The surface we're trying to cover has two characters. One side is greasy, built from proline, tyrosine, isoleucine and phenylalanine. The other is polar and mostly acidic, with a histidine among the acids. The target is a DUF2442 domain-containing protein from Selenomonadaceae, and the binder is an antibody Fv. Everything I'll describe is computed: the complexes are predicted structures, and binding is judged from how good those predicted interfaces look, with nothing measured at the bench.

Target sequence: MRIHPIAVKPLSNYILSVTFSNGEHRHFDVKPYLDIPFFTPLKNMEEFKQVFVNDFTVEWKNGRDIAPHELYDGSVSAPTSV

Starting design, VH and VL: VH: QVQLQESGPGLVAPSQSLSITCTVSGFSLTSYNVNWVRQPPGKGLEWLGMIYHNGNTNYNSALKSRLSISKDNSKSQVFLKMNSLHTDDTARYYCARGVADLMDYWGQGTTVTVSS VL: DIVLTQSPASLSASVGETVTITCRASGNINKYLAWYQQKQGKSPQLLVYYTNYLADGVPSRFSGSGSGTQYSLKINSLQPDDFGSYYCQHASFPYTFGGGTKLEIK

Co-folded model of the target and the binder:
């Protein structure tokens, strides 16, 4: 596995701030996923915030996860901290 | 209502290029990915590649050198280009909406025949 | 790249029967497996995703199962509308499809 998440932080509006193994910081928009029944429980913001990196990818405490390639290739570069 | 519709040339000569347009409605190309899949007559499905909502692309490893996927978010269009066509590229070509590694809505497909 | 091997390649069954179609991966795909149904002359449609979740509008007589490298789709009480081809697809990038299973009416 080449590029994968090493840290994650939940932001407002269902955005994840993800740090990848290559040093990049990227933002991933989870909102489109919430229309899929597998991910619908994450509409609850308290559930959405219970997010962490497992040995492989980003996972929520309720057992949902997103594949590493989706997180990396489907994210955008994070804005410089302001 | 989510819809995708492919539009292509029908008949193309070998060694030429294929261009297919996928026109979408009912969702934004800035929120969802789009996949391209083909199916030769009487055969199975072959994933060709995808374009992410952010504009990044990924391709089938065996076809990568011949494929280009692009989009115009404001026109709700996704474009597939395939160079150096061979008769084996004869197939029905589909675009499909992508999210969470799924292809949840498909177009009806367009048939492309590569023949002299 | 992961190769998906479907079996059987084709089968014949009668309305009311129960059938099982299998999909074996050449490596662990971590339950990132979907099933698509394609009726003759039509586009594929998402049927099952993440191994065992049904897409919207899919009857409960369809069920998926599996883990690691071994996955299956079970169709209970076959209906006339179920005949067609079935494809598995994995998401351990890059995406690939299985070779398909053609389900024909006996």

Residues are numbered sequentially along each chain. On the target, the greasy side runs from Pro32 to Phe39, and the polar side includes Asp65, His69, Glu70 and Asp73. In the starting model, VH lays CDR-H2 along Asp73, Gly74 and Ser75, while CDR-H3 reaches Pro32, Tyr33 and Ile36. VL covers Phe38 with tyrosines and reaches Asp65 and His69. This design is our first parent.

## Trial 1: VH p.Tyr52Thr and VL p.Phe93Asn

The two substitutions sit in CDR-H2 and CDR-L3. Together they are expected to hurt badly, and the parent stays. In the parent, VH Tyr52 hydrogen-bonds to target His69 and lies against Asp73 and Gly74, while VL Phe93 stacks its bulk on His69. With threonine and asparagine there, the model can't settle on a placement for the binder, so there are no new contacts to read. Both changes remove an aromatic ring, which may matter, but this pair can't tell us which loss counts more.

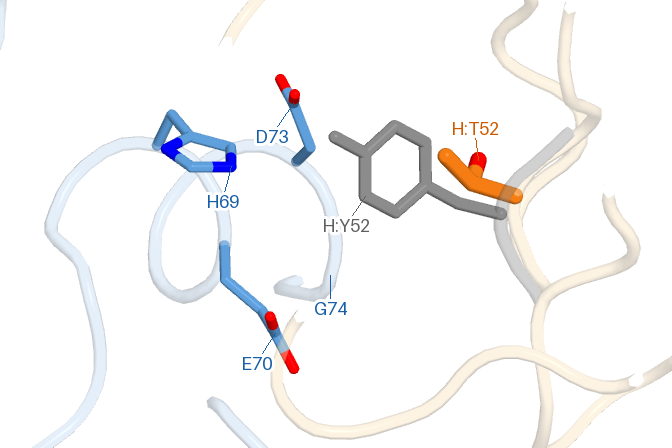
VH p.Tyr52Thr, with the old side chain in gray, the new one in orange, and target residues His69, Glu70, Asp73 and Gly74 in blue. Throughout, dashed lines are the polar contacts of just the one model drawn; the text counts only contacts that most of the models share.

## Trial 2: VH p.Ser31Thr and VL p.Tyr49Met

Here we change CDR-H1 and a framework residue beside CDR-L2. Predicted affinity is higher, and the double mutant becomes the parent. VH Ser31 only grazes target Pro32, whereas threonine, with one more methyl, rests against it. VL Tyr49 touches Ile36 and Phe38 and hydrogen-bonds to the backbone of Phe38; methionine gives up that bond but adds contact with Pro37. There are costs elsewhere, including the VH Tyr52 bond to His69. Extra nonpolar contact on a greasy patch is a reasonable inference for the gain, though we can't divide the credit.

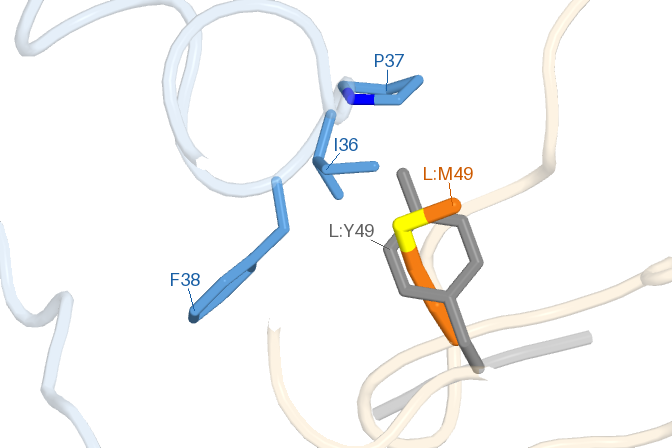
VL p.Tyr49Met beside target residues Ile36, Pro37 and Phe38.

## Trial 3: VH p.Tyr52Gly

Back to CDR-H2, this time with one substitution alone. Predicted affinity is far lower, so the parent is unchanged. The parent's Tyr52 lies on target Asp73 and Gly74. Glycine has no side chain to put there, and once more the model finds no placement it can trust. The likely reason is simply the missing bulk.

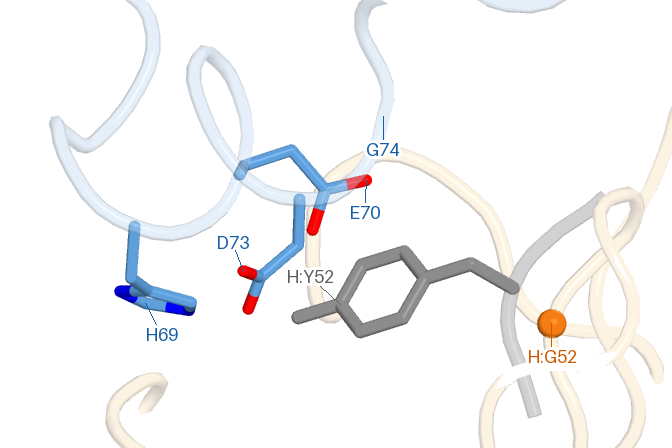
VH p.Tyr52Gly beside target residues His69, Glu70, Asp73 and Gly74.

## Trial 4: VH p.Tyr52Ser

Same position, now with a small polar residue. This too is expected to hurt a great deal, and we keep the parent. Serine just grazes Asp73 and no longer reaches Gly74. Nearby, VH Asn58 loses its hydrogen bond to Asp73. A hydroxyl alone, it seems, can't stand in for the broad tyrosine ring.

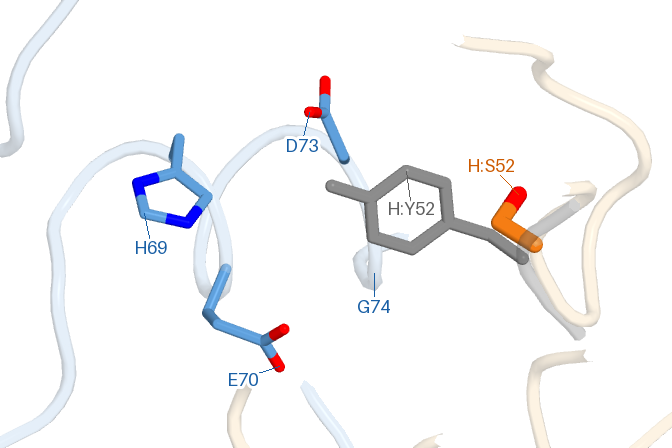
VH p.Tyr52Ser beside target residues His69, Glu70, Asp73 and Gly74.

## Trial 5: VH p.Tyr32Trp

We move to CDR-H1 and swap one aromatic for a larger one. Predicted affinity is lower, and the parent holds. Tyr32 sits against target Pro32; tryptophan does the same and also touches Asp35. So the contact list grows while the prediction gets worse, and the contacts don't explain why. Perhaps the larger ring fits less comfortably.

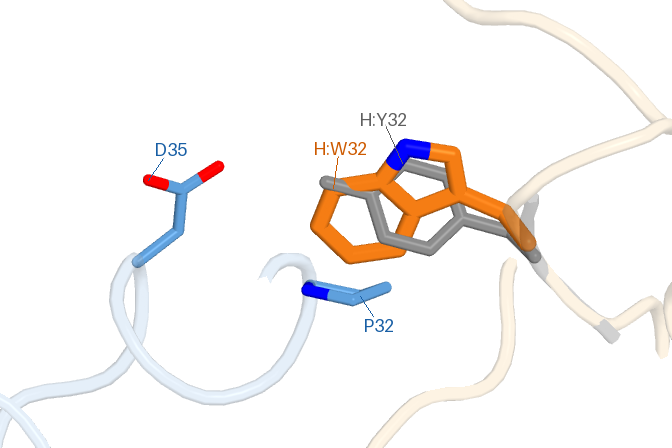
VH p.Tyr32Trp beside target residues Pro32 and Asp35.

## Trial 6: VH p.Asn54Gln

This one lengthens a CDR-H2 side chain by a single carbon. It is expected to hurt, and the parent carries on. Asn54 hydrogen-bonds to the backbone of target Asp73 and Ser75. Glutamine keeps both bonds and adds contact with Gly74, so nothing visible is lost. One possibility is that the longer, more flexible chain pays more to be held in place.

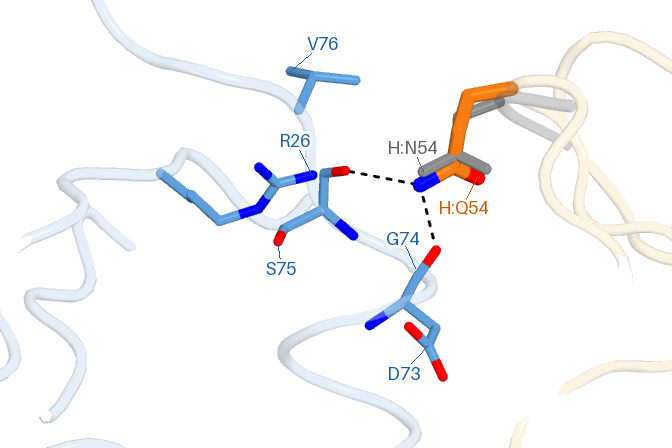
VH p.Asn54Gln near target residues Asp73, Gly74 and Ser75.

## Trial 7: VL p.Thr51Ile

Now a CDR-L2 residue with no steady contact to the target. The substitution is expected to help, and it becomes part of the parent. Isoleucine doesn't touch the target either. The visible change is in CDR-L1, where VL Lys31 now forms a salt bridge with Asp65 and hydrogen-bonds to the backbone of Gly63. Opposite charges suit each other there, but how residue 51 brings this about isn't something the contacts show.

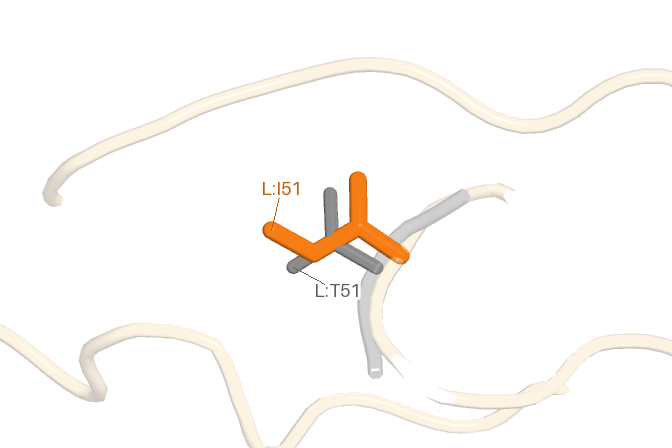
VL p.Thr51Ile, with no target residue close enough to be drawn.

## Trial 8: VH p.Tyr52Ile and VL p.Leu54Ser

We pair a CDR-H2 change with one in CDR-L2. Predicted affinity drops sharply, and the parent stays put. In this parent, VH Tyr52 bonds to target His69 and covers Asp73 and Gly74; isoleucine keeps only Asp73. VL residue 54 has a marginal touch on Pro37 both before and after. VH Asn58 also loses its bond to Asp73, and VL Lys31 its bond to Gly63. Isoleucine is bulky but can't hydrogen-bond through its side chain, a plausible part of the problem, though the pairing leaves the blame shared.

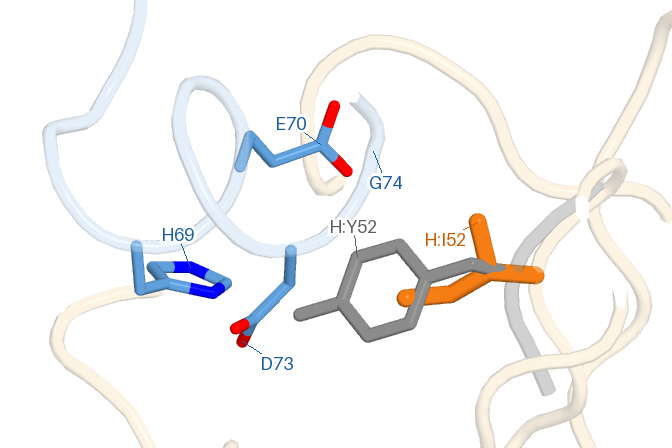
VH p.Tyr52Ile beside target residues His69, Glu70, Asp73 and Gly74.

## Trial 9: VH p.Val99Ile

This adds one carbon in CDR-H3, on the greasy side. It is expected to hurt, so the parent remains. Valine touches target Pro32, Tyr33 and Ile36, and isoleucine touches exactly the same three. The contacts are silent on the cause; a snug pocket with little room to spare is one guess.

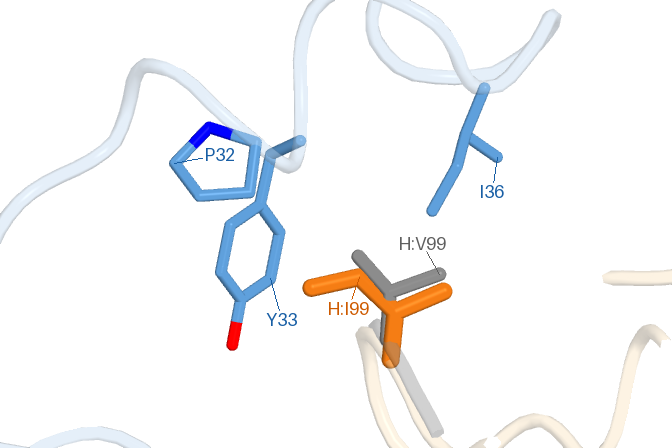
VH p.Val99Ile beside target residues Pro32, Tyr33 and Ile36.

## Trial 10: VH p.Tyr52His and VH p.Ala100Leu

Both substitutions are in VH, in CDR-H2 and CDR-H3. The pair lowers predicted affinity, and we go back to the parent. Histidine loses the bond to target His69 and the contact with Gly74, keeping Asp73. Leucine reaches more than alanine did, adding Phe28 and Ile66 to Tyr33 and Phe39, yet the backbone hydrogen bond from residue 100 to Glu70 disappears. VH Asp101 also loses its bond to His69. More greasy contact evidently doesn't cover the losses, but we can't assign them to one change.

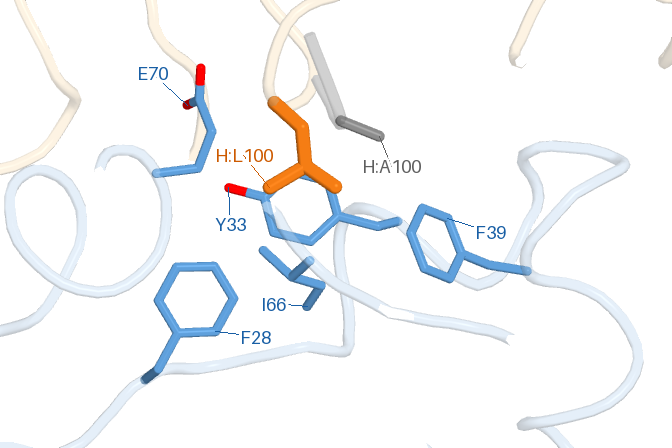
VH p.Ala100Leu beside target residues Phe28, Tyr33, Phe39, Ile66 and Glu70.

## Trial 11: VH p.Tyr52Thr

We have seen this substitution before with a partner; here it stands alone. Predicted affinity is far lower, and the parent is kept. Threonine still touches target Asp73 but loses Gly74 and the hydrogen bond to His69. VH His53 picks up contact with Gly74, which isn't enough. The result fits the idea that this spot needs the reach of a large ring.

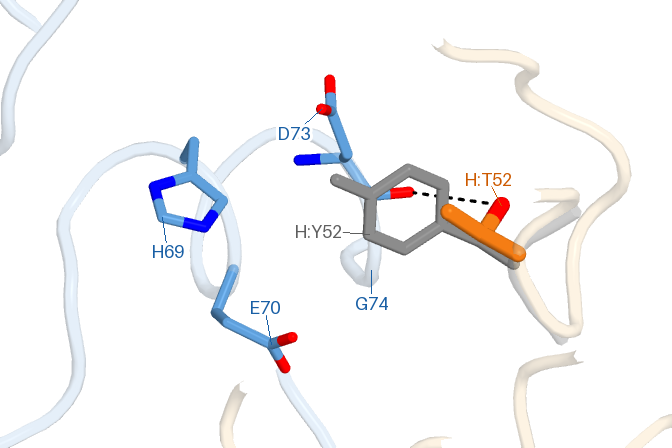
VH p.Tyr52Thr, tested alone, beside target residues His69, Glu70, Asp73 and Gly74.

## Trial 12: VH p.His53Asn

One residue along in CDR-H2, predicted affinity hardly moves, so the parent stays by default. His53 hydrogen-bonds to the backbone of target Gly74, while the shorter asparagine merely brushes it. VH Tyr32 gains a bond to Asp35, but VL Lys31 and Tyr32 lose packing on Asp65. The gains and losses may roughly cancel.

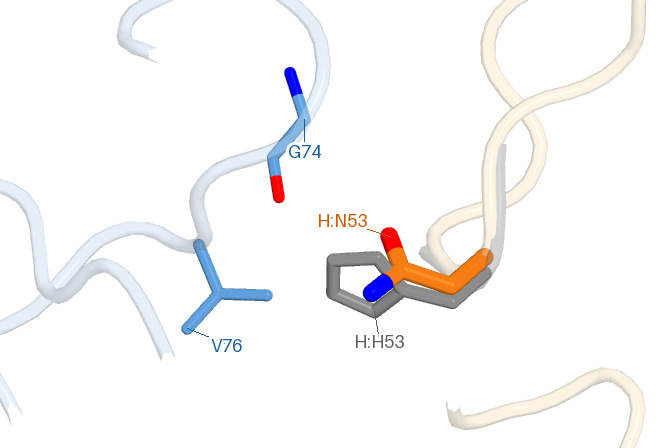
VH p.His53Asn beside target residues Gly74 and Val76.

## Trial 13: VL p.Tyr32Arg and VL p.Tyr50Ile

Two VL tyrosines go at once, from CDR-L1 and CDR-L2. Together they are expected to hurt, and the parent survives. Arg32 swaps a hydrogen bond to target Asp65 for a salt bridge, but Lys31 next door loses every contact it had with Asp65 and Gly63. Two positive side chains probably compete for one acid. Ile50, meanwhile, keeps Phe38 and loses Phe39. Which change costs more is left open.

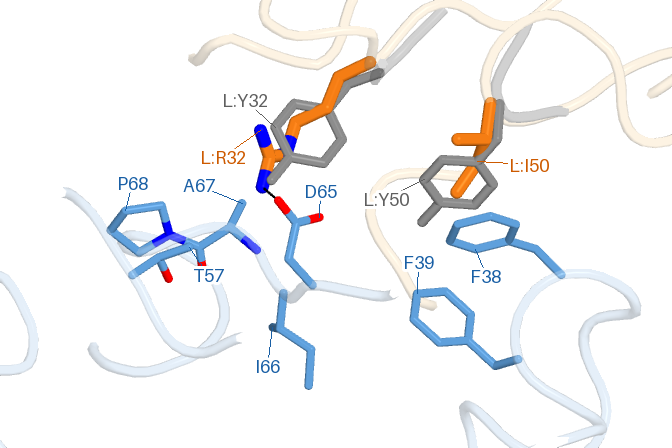
VL p.Tyr32Arg and p.Tyr50Ile near target residues Phe38, Phe39, Asp65 and Ala67.

## Trial 14: VL p.Lys31His and VL p.Met49Gln

These are CDR-L1 and the framework position we met earlier. Predicted affinity is higher, and the pair joins the parent. His31 gives up the lysine's salt bridge and its bond to Gly63, keeping a hydrogen bond to target Asp65. Gln49 drops Ile36, stays on Pro37 and hydrogen-bonds to the backbone of Phe38. VL Tyr53 also gains a bond to Arg64. A polar side chain that can bond at the edge of the greasy patch may be part of the benefit, but the two changes aren't separated.

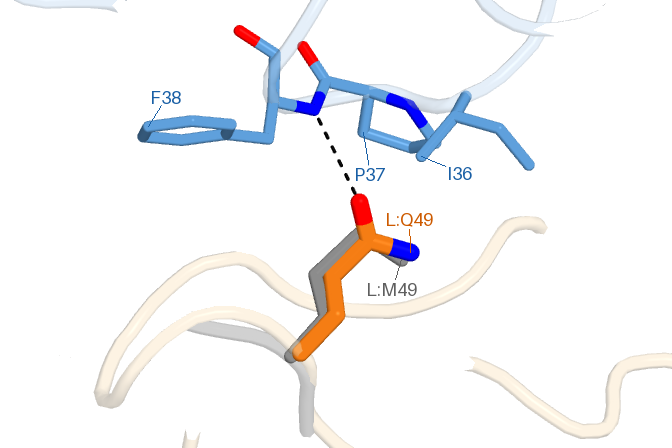
VL p.Met49Gln beside target residues Ile36, Pro37 and Phe38.

## Trial 15: VL p.Tyr50Ser

CDR-L2 again, with one tyrosine cut down to serine. It is expected to hurt severely, and the parent stands. Tyr50 covers target Phe38 and Phe39; serine keeps some contact with Phe38 and loses Phe39. A small polar side chain is a poor match for two phenylalanines, which is the likely reason.

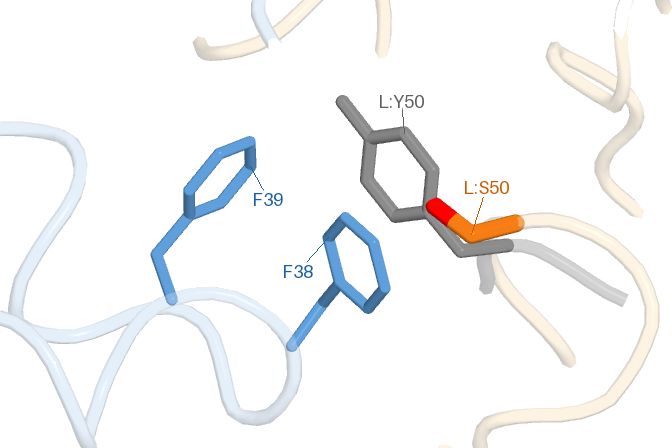
VL p.Tyr50Ser beside target residues Phe38 and Phe39.

## Trial 16: VH p.Asp101Thr

In CDR-H3, we replace an acid with a neutral residue. The substitution is expected to help, and the result is the new parent. Asp101 hydrogen-bonds to target His69 but also sits close to Glu70, negative against negative. Threonine only skims Ala67, His69 and Glu70. Around it, VH Tyr52 now lies on Glu70 and VL Tyr32 on Pro68. Relief from the charge clash probably outweighs the lost bond.

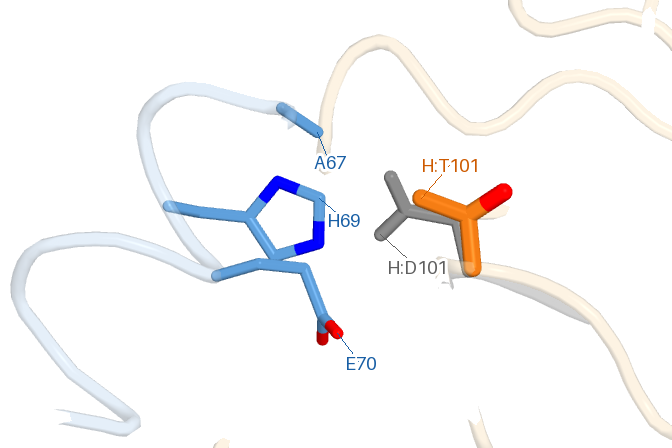
VH p.Asp101Thr beside target residues Ala67, His69 and Glu70.

## Where we end up

That last parent is the best design overall, and its predicted affinity is far higher than the starting design's. It carries VH p.Ser31Thr/p.Asp101Thr and VL p.Lys31His/p.Tyr49Gln/p.Thr51Ile.

Final design, VH and VL: VH: QVQLQESGPGLVAPSQSLSITCTVSGFSLTTYNVNWVRQPPGKGLEWLGMIYHNGNTNYNSALKSRLSISKDNSKSQVFLKMNSLHTDDTARYYCARGVATLMDYWGQGTTVTVSS VL: DIVLTQSPASLSASVGETVTITCRASGNINHYLAWYQQKQGKSPQLLVQYINYLADGVPSRFSGSGSGTQYSLKINSLQPDDFGSYYCQHASFPYTFGGGTKLEIK

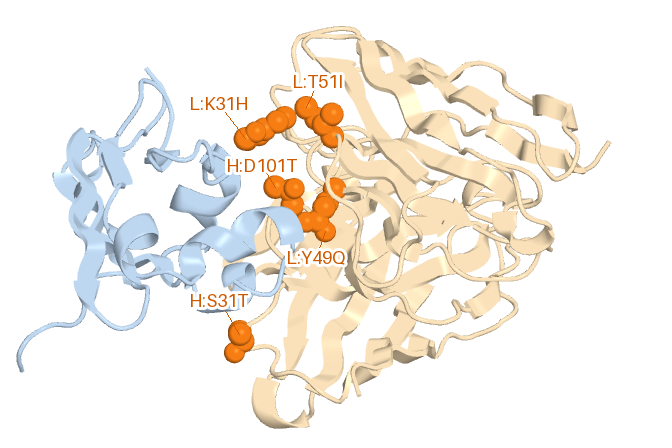
The whole final complex, with the target in pale blue, the binder in pale orange, and the side chains that differ from the start as orange spheres.

## What this target wants from a binder

The predictions favor a large aromatic at the polar end: keep tyrosine at VH 52. Glycine, serine and threonine each fail there alone, and isoleucine and histidine do no better in company. Beside it, keep asparagine at VH 54 rather than glutamine; VH 53 looks tolerant of histidine or asparagine.

On the greasy side, the predictions favor VL Tyr50 over Phe38 and Phe39, with serine clearly poor and isoleucine doubtful. They also favor modest size in VH: valine over isoleucine at 99, and tyrosine over tryptophan at 32. More contact isn't automatically better.

Near Glu70, avoid a negative charge at VH 101; neutral threonine is preferred. Facing Asp65, VL His31 with Gln49 does well as a pair, while arginine at VL 32 looks risky beside a lysine. Isoleucine at VL 51 helps without touching the target, and threonine at VH 31 is promising, though never tested alone.